Designing a minibinder against dihydroxyacetone kinase

The target is a dihydroxyacetone kinase from unclassified Opitutaceae, possibly just one domain of it: MTTTLTLPAGRDLILALVDTIETNKAYLSEVDGAIGDGDHGVNMAKGFQLVKTRLGDREPTVPEALALIGKTLLTDIGGSMGPIYGTFFIQMSLASRDKDLADPQTLAAMLAGAMTGVSGLGDAKVGDKTIIDTLAPAEAAYREAIAAGATIPDALARMTEAADRGRDSTKDLVAKLGRAARLGERSRGVLDAGATSCALILKTLARAFGANP

The starting design is a minibinder of 68 residues: SKVQVLMIAVDRLMAFGPTEEEREKQMSYLRDLDENGVEMTEEKFQELLKYTPKKHIFFMKIVFKFLQ

The two are predicted to dock like this:
Amino acid sequence: MTTTLTLPAGRDLILALVDTIETNKAYLSEVDGAIGDGDHGVNMAKGFQLVKTRLGDREPTVPEALALIGKTLLTDIGGSMGPIYGTFFIQMSLASRDKDLADPQTLAAMLAGAMTGVSGLGDAKVGDKTIIDTLAPAEAAYREAIAAGATIPDALARMTEAADRGRDSTKDLVAKLGRAARLGERSRGVLDAGATSCALILKTLARAFGANP
Amino acid sequence: SKVQVLMIAVDRLMAFGPTEEEREKQMSYLRDLDENGVEMTEEKFQELLKYTPKKHIFFMKIVFKFLQ
């Protein structure tokens, strides 16, 4: 166990994610442009700006904030990232409803939900050069750290370290799915854009849910 | 509306490979409900799942649970 969390206000969680995506918009599009359409950063920024617009001056709970993000990305952003990140955030919201957000098992359930939801959209496995290459090891690292009795700050550090290694591992992978698969071996040598954005999002979540004394 | 969100969800699955026939069966059912102002109930959702490819059932259940 660690001490009681200072939980983010739902509004602050949304604004942190918006800031992360806006700050990294050009980078994400550059990564995507090497083997994809070059629009991942633009689409993500469009989606999170719409979330911010719909947030207005409201003060949602964390589950409500996650639901707003998930619904907006699912319903209003085209391409595969809409269903992928829409499902990611919808599952996090569903797992957090009526739960004690200070309980480290709640975040474990949220990450597990995101993992099963995203993986359930297709047949992607670790090694296929997708978002799963980041999300799967990050989810496992957090879950295993909590099961081993790690403090929340340590579990979050292990999660973000696993996310970074997962993202980095995609550089040497050949894409097996999606548009990039058409390139075969020529897809090797650059990071997967979805794996990259997932690491950024997970790090932002780690900062938002970090433990305080 | 719940029906309209489910129609969007079916449309978003195009990137994940339903056959056109499978998609049309799902959309035909949902469009009929929408045009007649019918509320999405658990029973009607189970009927939708009969037209849903096995690989997409989990996703559709996620969306329906979310709408509750």

The site on the target is mostly helical and takes in A67, K71, L74, T75, S80, P83, I84, I90, Q91, L94, T116 and L121. The starting binder meets it with I8, R12 and F16 from helix 1, and with F58, F59, I62, K65 and F66 from helix 4. Nothing here rests on measurement: every structure and every effect on binding is predicted. Each trial mutates the best design so far, called the reference, and is compared with it.

Trial 1. L13F may render the binder less potent than the reference, here the starting design. In helix 1, L13 only grazes the target's L121, whereas F13 packs against L74, P83 and L121. Binder R12 also gains a hydrogen bond to the backbone of target I77, and binder F59 reaches target G120. These gains do not explain the result, and they show that more contact need not mean a better design. The leucine stays.

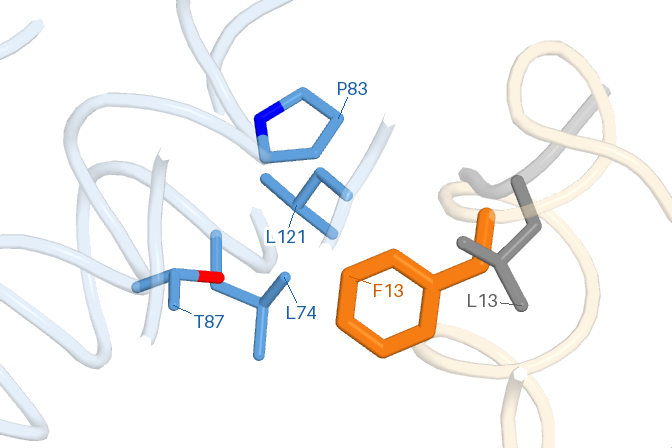
L13F, with the old side chain in gray, the new one in orange and target residues L74, P83, T87 and L121 in blue. Throughout, dashed lines are the polar contacts of just the one model drawn; the text follows the consensus of the predictions, so the two can differ.

Trial 2. For I8H with F66E, the computed outcome is strongly negative for binding. I8 rests on the target's T75, but H8 finds no steady partner. F66, in helix 4, lies against target A67, K71, I90 and L94; E66 keeps only L94 and forms a salt bridge with R97. Elsewhere, binder K55 pairs with target D123, binder H56 hydrogen-bonds to the backbone of target L121, and binder R12 trades its backbone bond with T75 for one with I77. The new polar contacts apparently cannot replace the lost nonpolar packing, though the two mutations cannot be judged separately. Neither is kept.

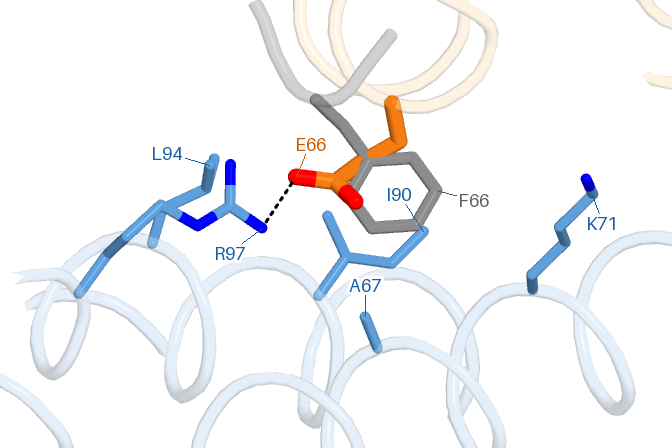
F66E beside target residues A67, K71, I90, L94 and R97.

Trial 3. In this model, F66W appears to leave the binder much worse at binding the target. Tryptophan still touches target K71 and I90, but loses A67 and L94. Since it is aromatic and largely nonpolar too, the likely difficulty is shape: the larger double ring may not settle where a phenyl ring does. F66 stays.

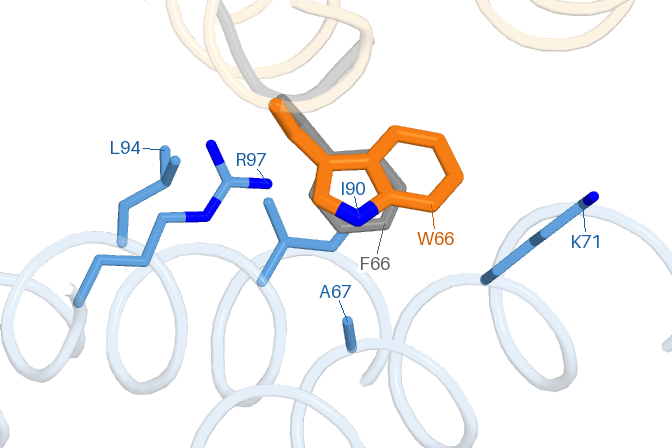
F66W beside target residues A67, K71, I90, L94 and R97.

Trial 4. With I8F and F66R included, the binder is expected to underperform the reference by a wide margin. The model cannot place this variant on the target with confidence, so there are no new contacts to read. Arginine puts a positive charge where F66 packs near the target's own K71 and R97, which is plausibly unfavorable, but the bulkier residue facing target T75 may also contribute. Both mutations are dropped.

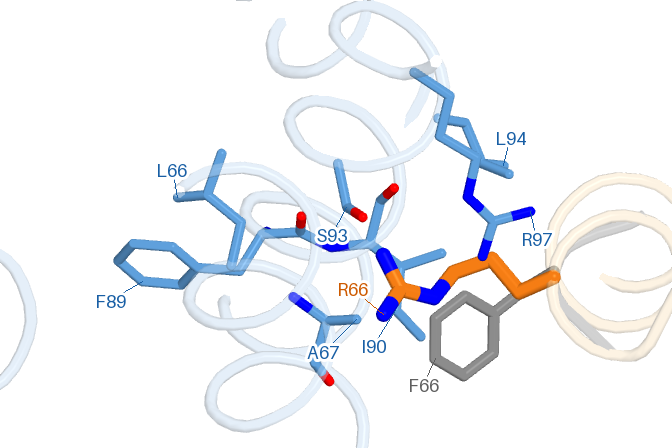
F66R, with the variant laid onto the earlier design's pose, among target residues including A67, I90, L94 and R97.

Trial 5. The F59Y variant is predicted to bind about as strongly as the reference. In helix 4, either ring packs against the target's L74 and L121. The added hydroxyl seems to be accommodated without finding a useful partner, leaving the ring to do the same job as before. With nothing gained, F59 is retained.

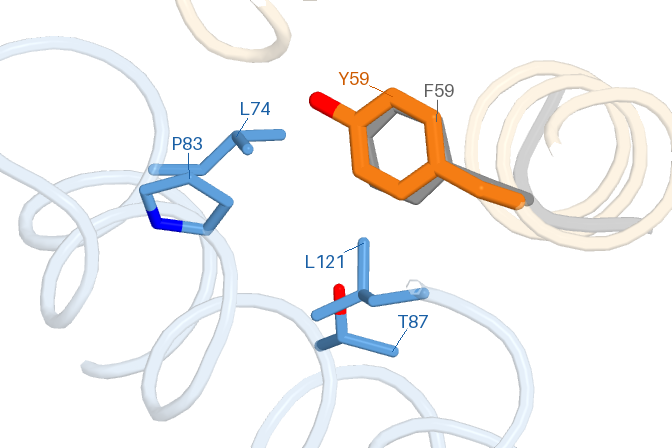
F59Y beside target residues L74, P83, T87 and L121.

Trial 6. I8W together with R12F may make the binder far less potent than the reference. No reliable bound arrangement emerges. In the reference, I8 touches target T75, while R12 packs on P83 and hydrogen-bonds to the backbone of L74 and T75. A phenylalanine side chain cannot make such bonds, and tryptophan demands much more room than isoleucine. Either could be responsible, and neither is carried forward.

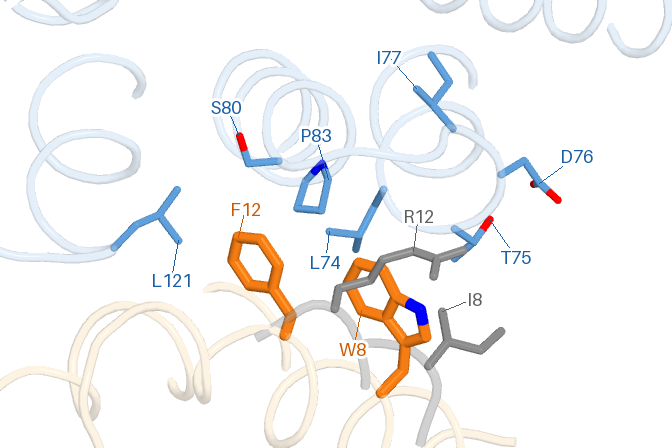
R12F and I8W near target residues L74, T75, D76, I77, S80 and P83.

Trial 7. Computed against the reference, I8N with F58T comes out negative for binding. N8 still touches the target's T75. In helix 4, F58 lies on target T116, whereas the smaller T58 meets G120. Binder F59 additionally reaches target T87, and binder V63 reaches L74. Both mutations replace a hydrophobic side chain with a polar one that gains no hydrogen bond to the target, which may account for the loss. The reference stands.

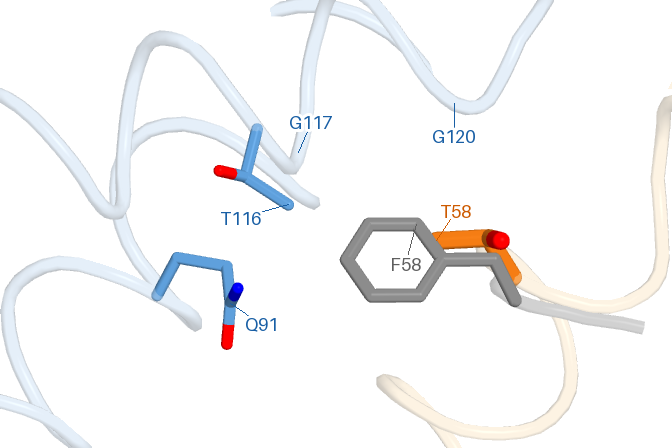
F58T beside target residues Q91, T116, G117 and G120.

Trial 8. F16A combined with F66H appears, in the model, to leave the binder far worse at binding. The variant has no dependable position on the target. F16 normally covers target S80, P83, I84 and L121, a patch that alanine's methyl group could hardly span, and histidine brings a smaller, polar ring to position 66. Helices 1 and 4 each give up a broad contact at once, so we cannot apportion the damage. Both phenylalanines stay.

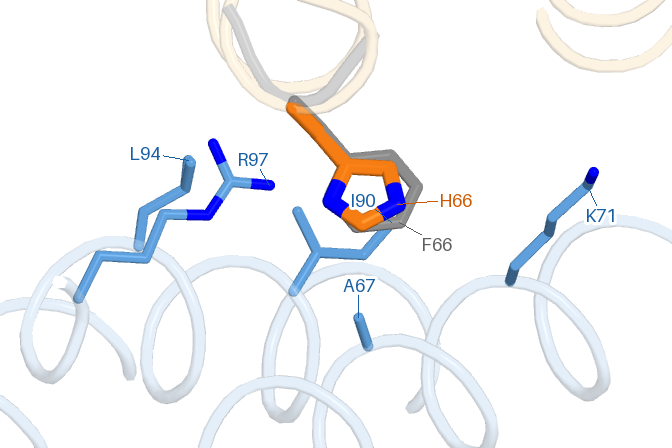
F66H beside target residues A67, K71, I90, L94 and R97.

Trial 9. As long as R12I is included, the binder is predicted to fall far behind the reference. This single mutation is enough to leave the placement on the target uncertain. Arginine can lay its long chain against target P83 while its tip donates hydrogen bonds to the backbone of L74 and T75. Isoleucine offers no such donors, and neither does the phenylalanine of trial 6, so these bonds probably help to fix the binder in place. R12 is kept.

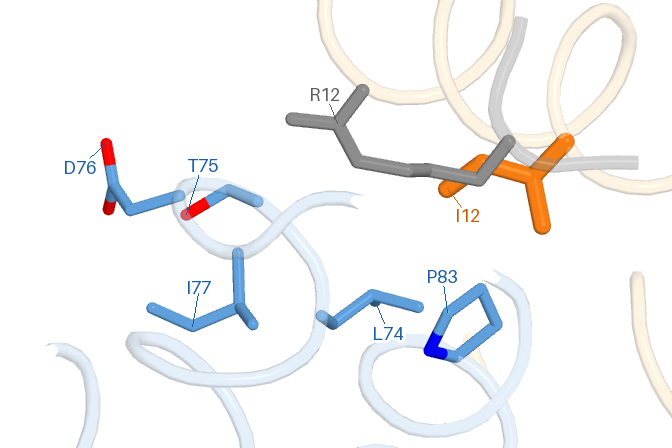
R12I beside target residues L74, T75, D76, I77 and P83.

Trial 10. It seems from the prediction that the variant with I8F and F59H binds much less strongly than the reference. F8 touches target T75, as I8 does. H59 keeps target L121 but leaves L74, instead packing on T87 and hydrogen-bonding to it, while binder R12 adds a bond to the backbone of target I77. A polar ring may suit the space between the target's leucines less well than phenylalanine or tyrosine, but I8F could equally be the cause. Neither mutation is adopted.

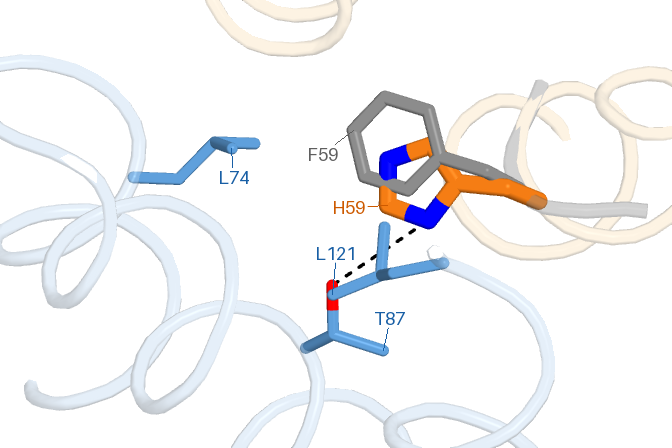
F59H beside target residues L74, T87 and L121.

Trial 11. F58L may render the binder more potent than the reference. F58 packs on the target's T116, while L58 only brushes T116 and G120, so added contact is not the explanation. Leucine favors helices and stays hydrophobic with less bulk, which might help helix 4 sit against the target. The threonine of trial 7 is smaller too, but it is polar, less suited to a helix and accompanied by another mutation. The F58L design becomes the reference.

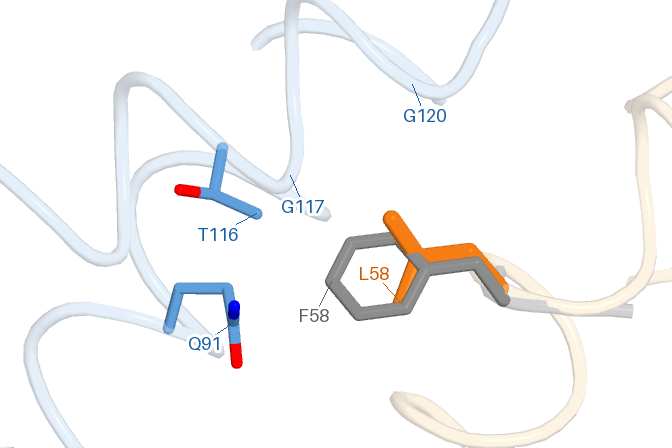
F58L beside target residues Q91, T116, G117 and G120.

Trial 12. For F66Y, the computed effect on binding is sharply negative against the new reference. Y66 holds on to target A67, K71 and I90 and loses L94, a modest change for so large an effect. Perhaps there is no room for the hydroxyl, or no partner to offset its burial. Together with trial 3, this suggests a spot sensitive to both size and polarity, in contrast to position 59, which accepts the same substitution. F66 remains.

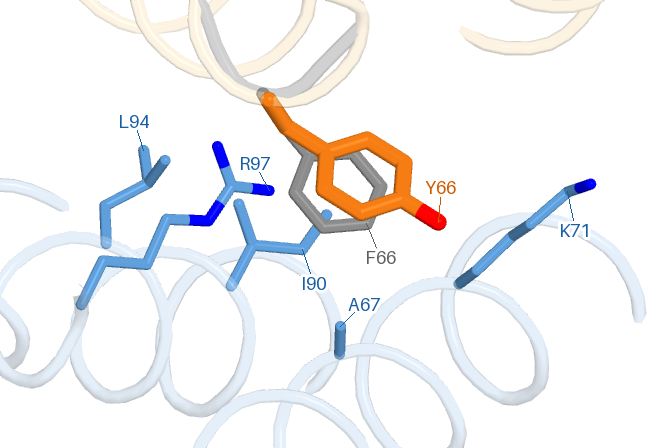
F66Y beside target residues A67, K71, I90, L94 and R97.

Trial 13. In this model, F16H with I62V leaves the binder much worse at binding. H16 still packs on target S80 and I84 and gains a hydrogen bond to the S80 backbone, but it loses P83 and L121. V62, in helix 4, touches target Q91 just as I62 does. The visible change is at position 16, where a hydrogen bond may be poor compensation for hydrophobic coverage, although shortening I62 could also matter. Both mutations are discarded.

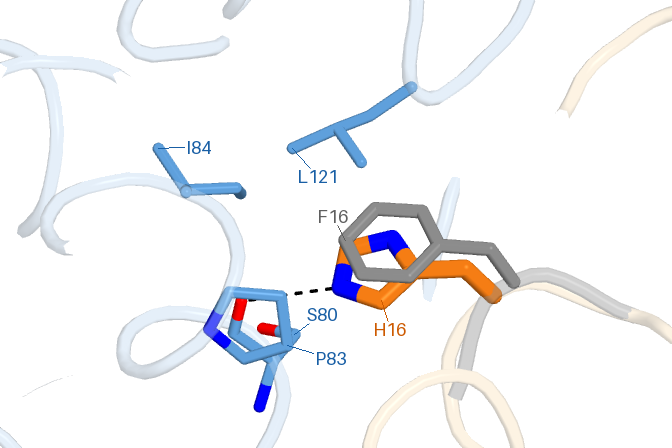
F16H beside target residues S80, P83, I84 and L121.

Trial 14. With I8N alone, the binder is expected to trail the reference badly. Both residues touch the target's T75, so the contacts do not account for the difference. Asparagine is more polar than isoleucine and less comfortable in a helix, which could weaken this contact or helix 1 itself. The result suggests that I8N contributes to the loss in trial 7, although the reference has since changed. I8 stays.

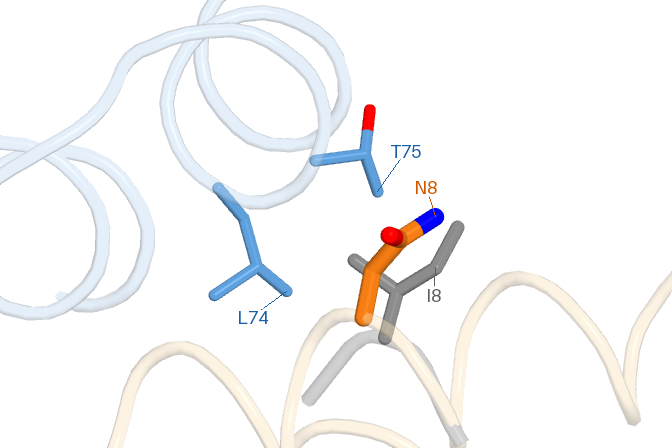
I8N beside target residues L74 and T75.

Trial 15. The V5F variant is modelled as binding more strongly than the reference. Near the start of helix 1, V5 scarcely reaches the target's K71, whereas F5 packs against K71, L74 and T75. The backbone of binder F66 also gains a hydrogen bond to target R97. The ring probably fills space that valine leaves open, covering the leucine and the nonpolar parts of the lysine and threonine. V5F joins F58L in the reference.

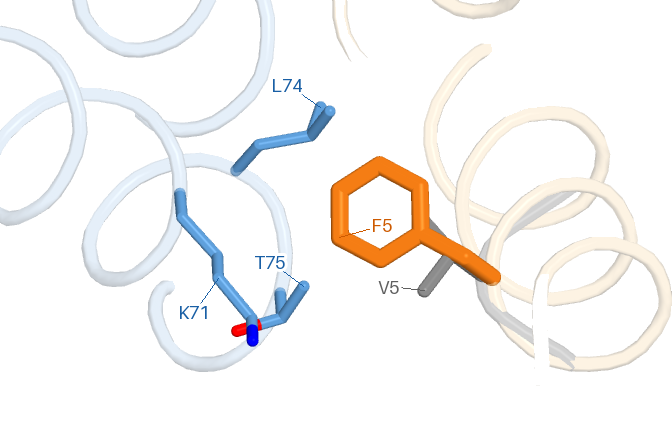
V5F beside target residues K71, L74 and T75.

Trial 16. P18L together with H56F may make the binder more potent than the reference. Position 18 lies in a loop and has no lasting target contact with either residue. Position 56, in helix 4, only skims target L121 before and after, and binder F66 loses its contact with target L94. The contacts therefore leave the gain unexplained; a change in the loop or in the binder's own packing is possible. Both mutations are kept, with neither credited alone.

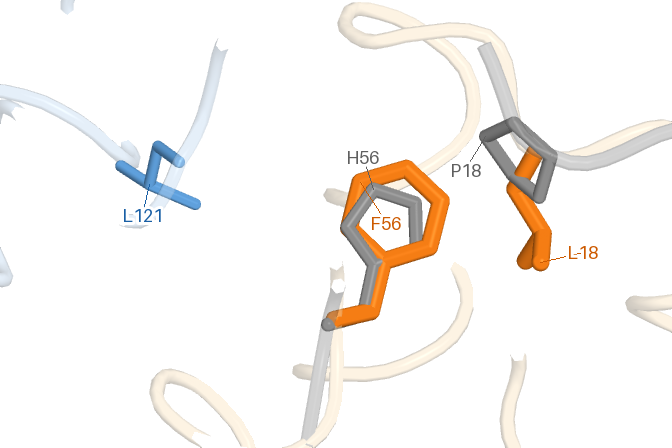
H56F, made together with P18L, beside target residue L121.

The best design carries V5F, P18L, H56F and F58L. It is predicted to bind far better than the starting design, and its interface is modelled with confidence.

Its sequence is: SKVQFLMIAVDRLMAFGLTEEEREKQMSYLRDLDENGVEMTEEKFQELLKYTPKKFILFMKIVFKFLQ

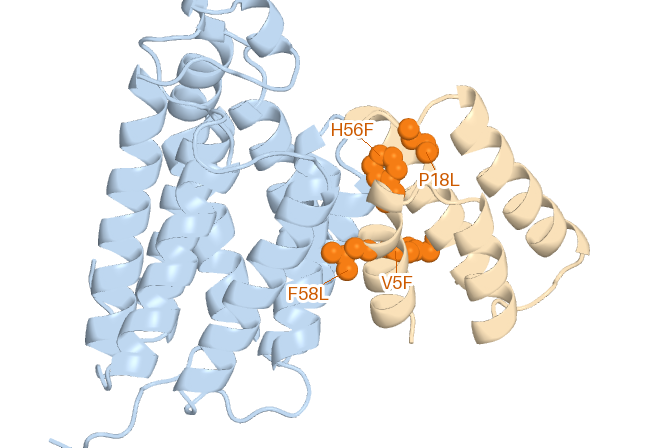
The whole final complex, with the target in pale blue, the binder in pale orange and the side chains that differ from the start as orange spheres.

For this target, the predictions favor a mostly hydrophobic binding face with a well-placed hydrogen-bond donor. In helix 1, they favor phenylalanine at position 5 over target K71, L74 and T75, isoleucine at 8 against T75, and arginine at 12 to bond with the backbone of L74 and T75. F16 covers the target's S80, P83, I84 and L121, with binder A15 also resting on S80, though replacements at 16 are tested only in pairs.

In helix 4, they favor phenylalanine at position 66 against target A67, K71 and I90, phenylalanine or tyrosine at 59 against L74 and L121, and leucine over phenylalanine at 58. Binder I62 and K65 complete the face on target Q91 and L94, and L18 and F56 are supported as a pair.

The predictions argue against hydrophobic replacements for R12, asparagine at 8, phenylalanine at 13, and even close aromatic relatives of F66. Every variant that trades hydrophobic packing for a new hydrogen bond or salt bridge is computed to bind less well, though each carries a second mutation. Extra bulk is favored at position 5 but not at 13, so it has to be judged position by position.